The target is a MarR family winged helix-turn-helix transcriptional regulator from Alloalcanivorax xenomutans.

Target sequence: MRELIQAVRTANHVFSQLFAEAVEPLGLPVSQAEVLLLLHEKGPLTTTALSKLTLVRPGNLTRIVDKLVSEDFLERRASHEDLRRANILLTTKGQDAAHQIQGLQQPILDWGRTVVGEQDLRRATDVLRRLAEHRGAR

Starting minibinder sequence: SESSSSESEEERLRRELRFLIRKYRAFLRRIAITIAMLRDVRSRIKSGGENVEEKKKIYKSMKRQLKSLIRQAARVRRRIREVRKQL

All structures are computer models, and every effect on binding is predicted from them rather than measured.

## Asn51Asp

Predicted binding after Asn51Asp moves neither up nor down from the starting design. This binder loop residue has no stable contact as asparagine and only grazes target Gly117 as aspartate. The mutation is not kept.

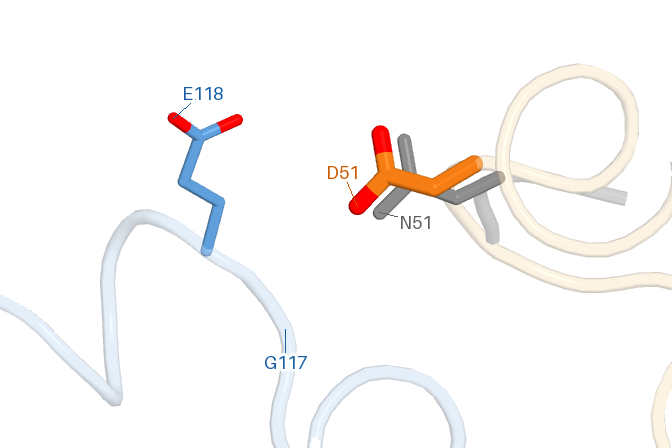
Asn51Asp near target Gly117 and Glu118, with the old side chain gray, the new one orange and target residues blue. Throughout, dashed lines are the polar contacts of just the one model drawn; a bond that most other predictions lack is treated as absent in the text.

## Lys23Glu

With Lys23Glu, modelled binding weakens. Lys23, in the binder's first helix, rests against target Pro25, whereas glutamate finds no lasting partner. The binder shifts, drawing its Arg29 toward target Glu21, Ala22 and Pro25 while its Ala26 and Phe27 leave Pro25. The nearby target glutamates may disfavor another negative charge.

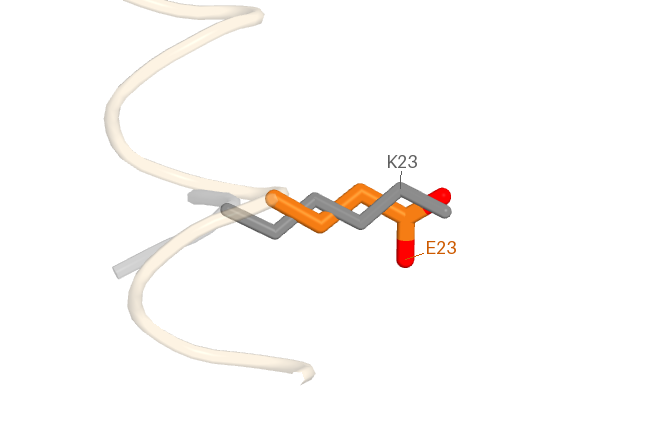
Lys23Glu, with the old binder superimposed on the new pose and no target residue near enough to draw.

## Ile58Leu

The Ile58Leu mutant is predicted to bind much more weakly than the starting design. Ile58, in the binder's second helix, sits against target Asp110, Arg113 and Thr114; with leucine, the binder cannot be placed reliably. The side chains are isomers, so shape probably matters here beyond hydrophobicity.

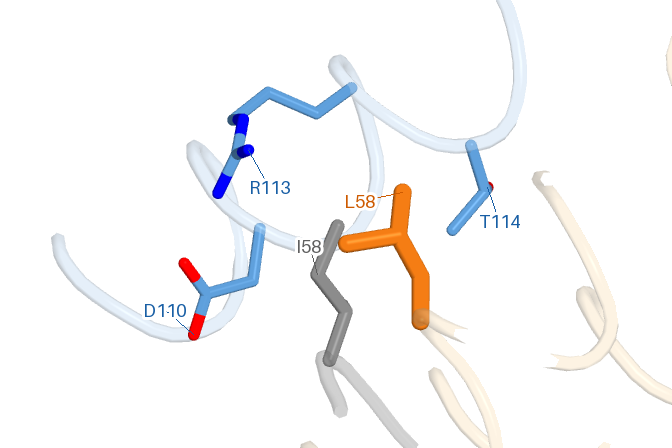
Ile58Leu with target Asp110, Arg113 and Thr114.

## Met62Ile

In the model, Met62Ile leaves binding about level. Both side chains reach from the second helix to target Asp110 and Trp111, although binder Val41 loses contact with that tryptophan. A shorter, branched hydrophobic residue appears adequate, but the starting design is retained.

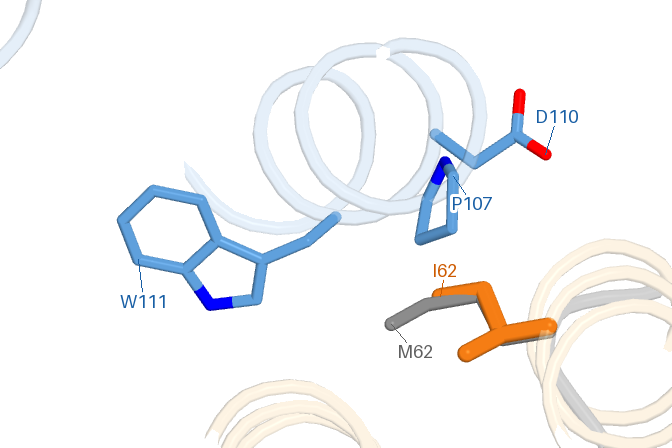
Met62Ile with target Pro107, Asp110 and Trp111.

## Phe27Ile + Ile58Arg

With Phe27Ile + Ile58Arg, predicted binding weakens sharply. Binder Phe27 originally meets target Pro25, and binder Ile58 the surface around target Thr114, but the mutant yields no dependable complex. A long, charged residue may fit poorly where even leucine is disfavored, though neither mutation is tested alone.

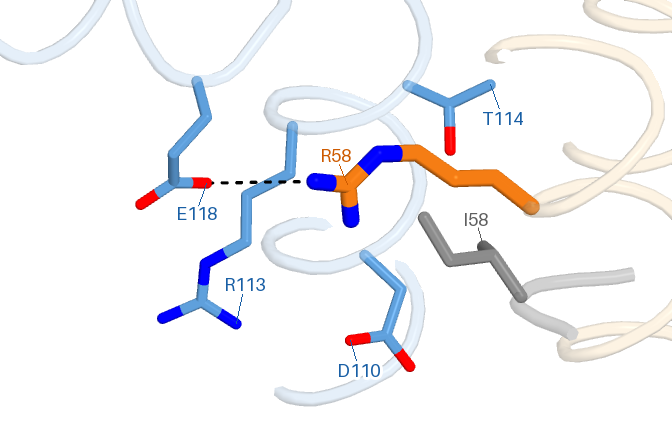
Ile58Arg with target Asp110, Arg113, Thr114 and Glu118.

## Leu69Ile + Gln72Met

Against the starting design, Leu69Ile + Gln72Met gives much stronger computed binding. In the binder's second helix, Leu69 only brushes target Leu104 and Gln72 has no stable partner. Ile69 now packs against that leucine, and Met72 against both it and target Gln100. Binder Phe27 also reaches target Leu104, while binder Arg30 loses its hydrogen bond to that residue's backbone and gains contact with target Glu21 and Pro25.

Enclosing a leucine in nonpolar side chains plausibly explains the gain, which cannot be assigned to either mutation alone. Both are carried forward as the best design so far.

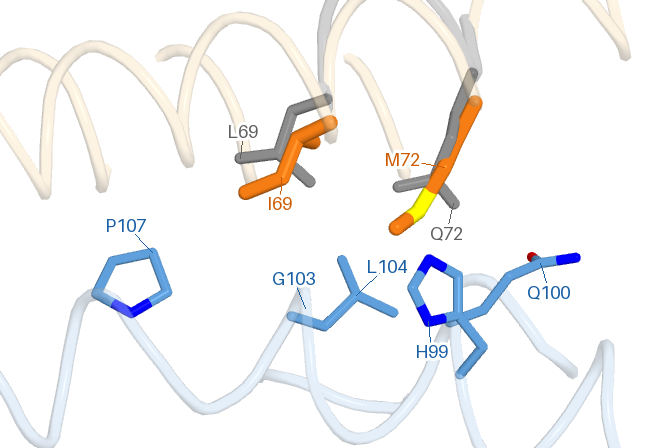
Leu69Ile + Gln72Met with target His99, Gln100, Gly103, Leu104 and Pro107, the old binder superimposed on the new pose.

## Ala26Val

Modelled binding after Ala26Val falls far below that of the best design so far. In the first helix, alanine touches target Pro25, and valine adds target Glu24. Other contacts form, but binder Arg30 leaves target Pro25, and polar links break from binder Ser61 and Arg75 to target Asp110 and Asp96, respectively. The branched side chain may be too bulky for this close approach.

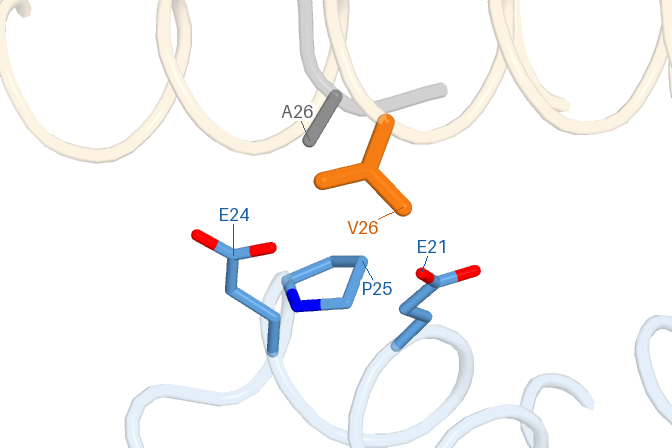
Ala26Val with target Glu21, Glu24 and Pro25.

## Lys23Glu + Ile69Arg

With Lys23Glu + Ile69Arg, binding is expected to weaken greatly. The old residues contact target Pro25 and Leu104, respectively; neither replacement holds a contact, and binder Phe27 loses both of those partners. Lys23Glu is already unfavorable alone, and placing a charge beside the target leucine probably adds to the cost.

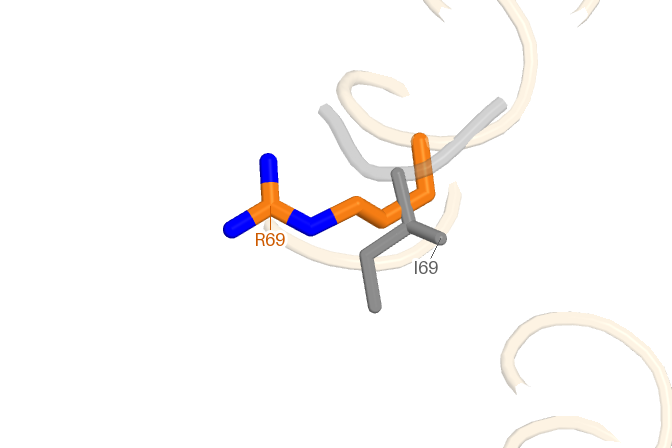
Ile69Arg, with the old binder superimposed on the new pose and no target residue within drawing range.

## Ser8Thr + Glu54Gln

Ser8Thr + Glu54Gln is roughly equivalent to the best design so far in predicted binding. Binder loop position 8 makes no lasting contact either way. In the second helix, glutamine replaces a negative charge near target Glu118 and packs against that residue. Any benefit may be offset by the lost hydrogen bond from binder Ser61 to target Asp110. Neither mutation is kept.

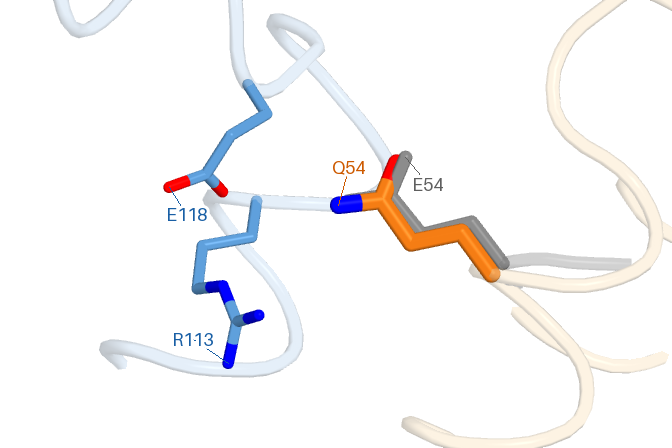
Glu54Gln with target Arg113 and Glu118.

## Met62Trp

Computed binding drops steeply after Met62Trp. Methionine lies against target Asp110 and Trp111, whereas the tryptophan mutant has no reliable docking arrangement. Since isoleucine is tolerated here, the likely problem is the bulk of the rigid indole ring.

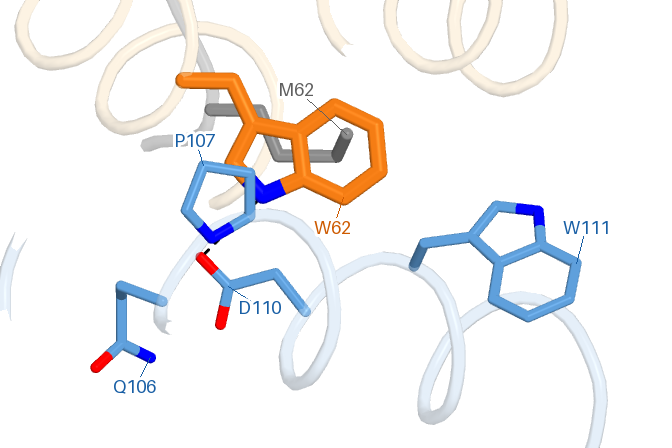
Met62Trp with target Gln106, Pro107, Asp110 and Trp111.

## Val41Leu + Gln65Val

With Val41Leu + Gln65Val, predicted binding weakens substantially. Binder position 41, in the first helix, still meets target Thr114, and position 65, in the second, still meets target Gln106 and Pro107. However, binder Met37 and Asp40 disengage from target Trp111, and binder Lys55 from target Thr114. These indirect losses may explain the result, but the responsible mutation is unresolved.

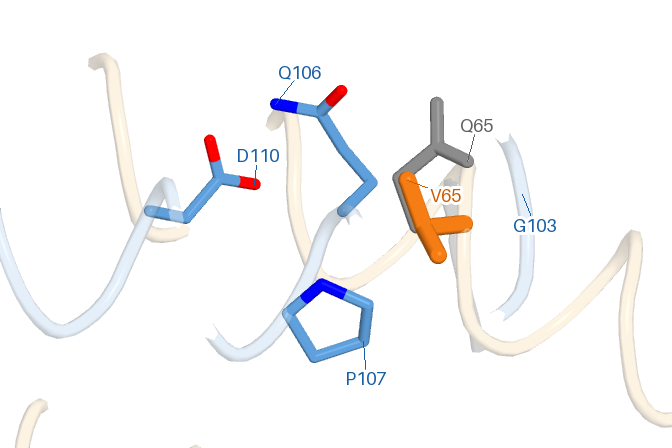
Gln65Val with target Gly103, Gln106, Pro107 and Asp110.

## Ala26Glu + Met37Phe

Compared with the best design so far, Ala26Glu + Met37Phe binds much more weakly in the model. Glutamate keeps alanine's contact with target Pro25 but puts a negative charge beside target Glu24, which loses its salt bridge to binder Arg29. Phenylalanine preserves methionine's contacts with target Ile108 and Trp111. Repulsion or crowding at binder position 26 is plausible, although the ring may also contribute.

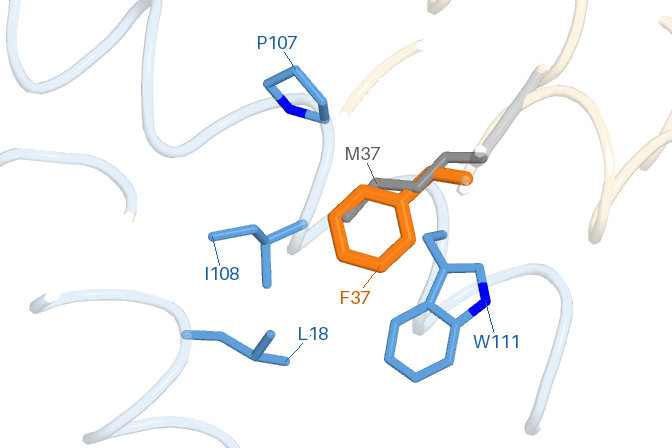
Met37Phe with target Leu18, Pro107, Ile108 and Trp111.

## Ser47Ala

Predicted binding moves in neither direction after Ser47Ala. Neither side chain at this first-helix position engages the target consistently. Binder Ser61 loses its hydrogen bond to target Asp110 without apparent cost, and the mutation is not adopted.

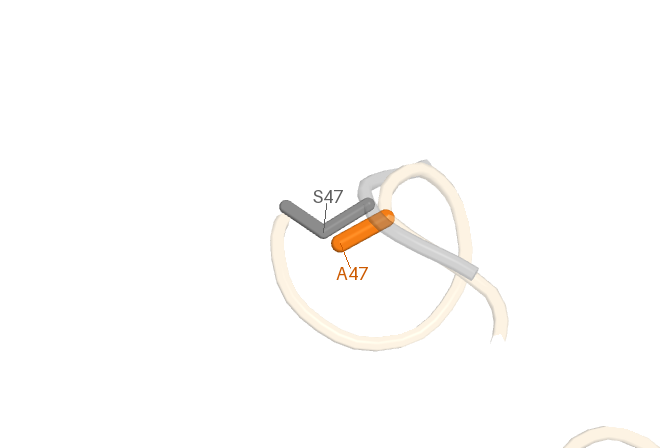
Ser47Ala, with no target residue close enough to show.

## Arg30Tyr

With Arg30Tyr, modelled binding improves. From the first helix, arginine contacts target Glu21, Ala22, Pro25 and Leu104. Tyrosine trades target Pro25 for Ile108 and hydrogen-bonds to the backbone of target Leu104. Among the accompanying changes, binder Arg29 switches its salt bridge from target Glu24 to Glu21, binder Val41 regains target Trp111, and binder Phe27 leaves target Leu104.

An aromatic ring tipped with a hydroxyl probably suits this largely nonpolar patch better than a charged side chain. The mutation joins the best design so far.

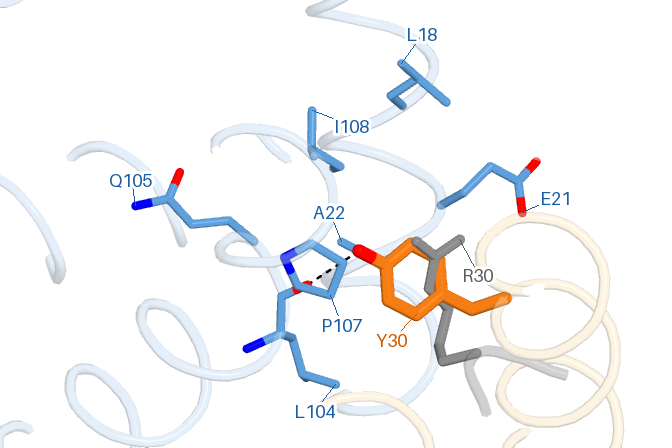
Arg30Tyr with target Leu18, Glu21, Ala22, Leu104, Gln105, Pro107 and Ile108.

## Tyr30Arg + Asp40Leu

Tyr30Arg + Asp40Leu gives far weaker predicted binding than the best design so far. Arginine resumes its earlier contacts, giving up target Ile108 and the backbone hydrogen bond. Asp40, in the binder's first helix, both packs against and hydrogen-bonds to target Trp111, which leucine scarcely reaches. The decline exceeds the gain from Arg30Tyr, suggesting that losing the aspartate carries its own cost.

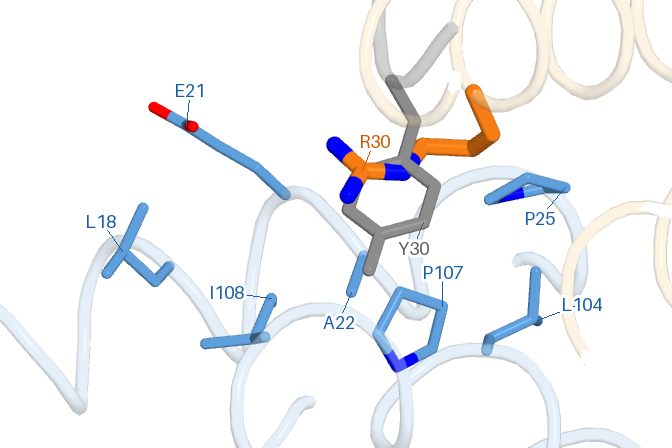
Tyr30Arg with target Leu18, Glu21, Ala22, Pro25, Leu104, Pro107 and Ile108.

## Lys23Tyr + Val41Tyr

According to the model, binding falls sharply after Lys23Tyr + Val41Tyr. The original lysine contacts target Pro25, and the valine target Trp111 and Thr114, but the mutant cannot be positioned with confidence. Tyrosine may be too large for the valine's site, although there are no reliable contacts to identify the cause.

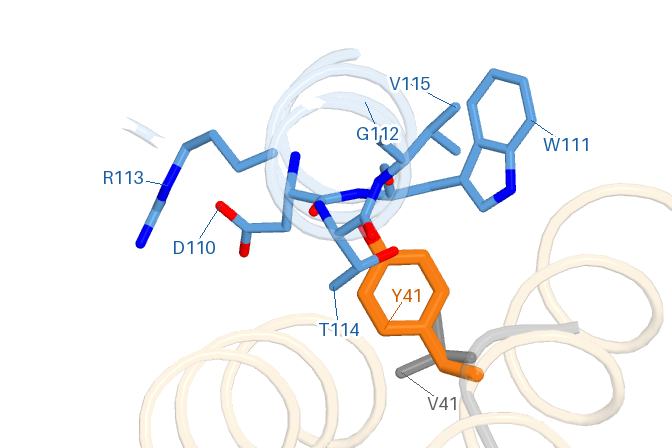
Val41Tyr with target Asp110 through Val115, the mutant superimposed on the earlier design's pose.

## Final design and target preferences

The best design overall carries Arg30Tyr + Leu69Ile + Gln72Met. Its interface is modelled with confidence, and its predicted binding is much stronger than that of the starting design.

Final sequence: SESSSSESEEERLRRELRFLIRKYRAFLRYIAITIAMLRDVRSRIKSGGENVEEKKKIYKSMKRQLKSIIRMAARVRRRIREVRKQL

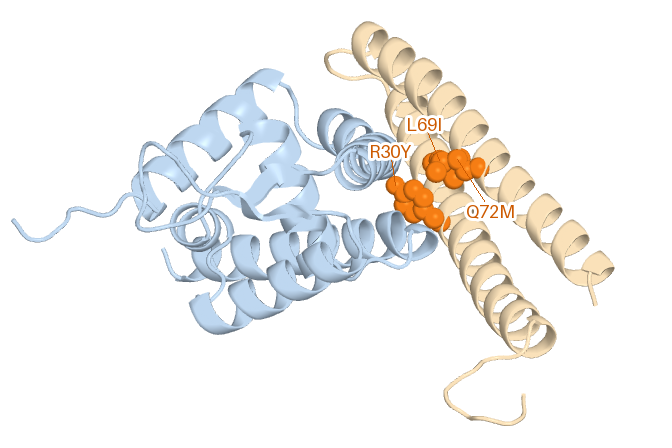
The final complex, with the target pale blue, the binder pale orange and side chains that differ from the start as orange spheres.

The predictions favor a binder whose two helices cover the target's nonpolar surface along Leu104, Pro107, Ile108 and Trp111. They favor tyrosine at binder position 30, combining packing with a backbone hydrogen bond, and the hydrophobic binder pair Ile69 and Met72 around target Leu104. Near target Trp111 and Thr114, the preferred binder residues are isoleucine at 58 and a medium-sized hydrophobic residue at 62. Binder Met37, Val41 and the hydrogen-bonding Asp40 and Gln65 also appear worth preserving, though each is changed only in a double mutant.

Along target Glu21, Glu24 and Pro25, the models favor a small residue at binder position 26, supported by Lys23, Phe27 and a salt bridge from Arg29. They disfavor negative charges facing this acidic stretch, added bulk at binder positions 26 and 62, and even a change of branching at 58. More tentatively, they disfavor a large residue at 41 or a charge at 69. The mutations at peripheral binder positions 8, 47, 51 and 54 offer no predicted gain.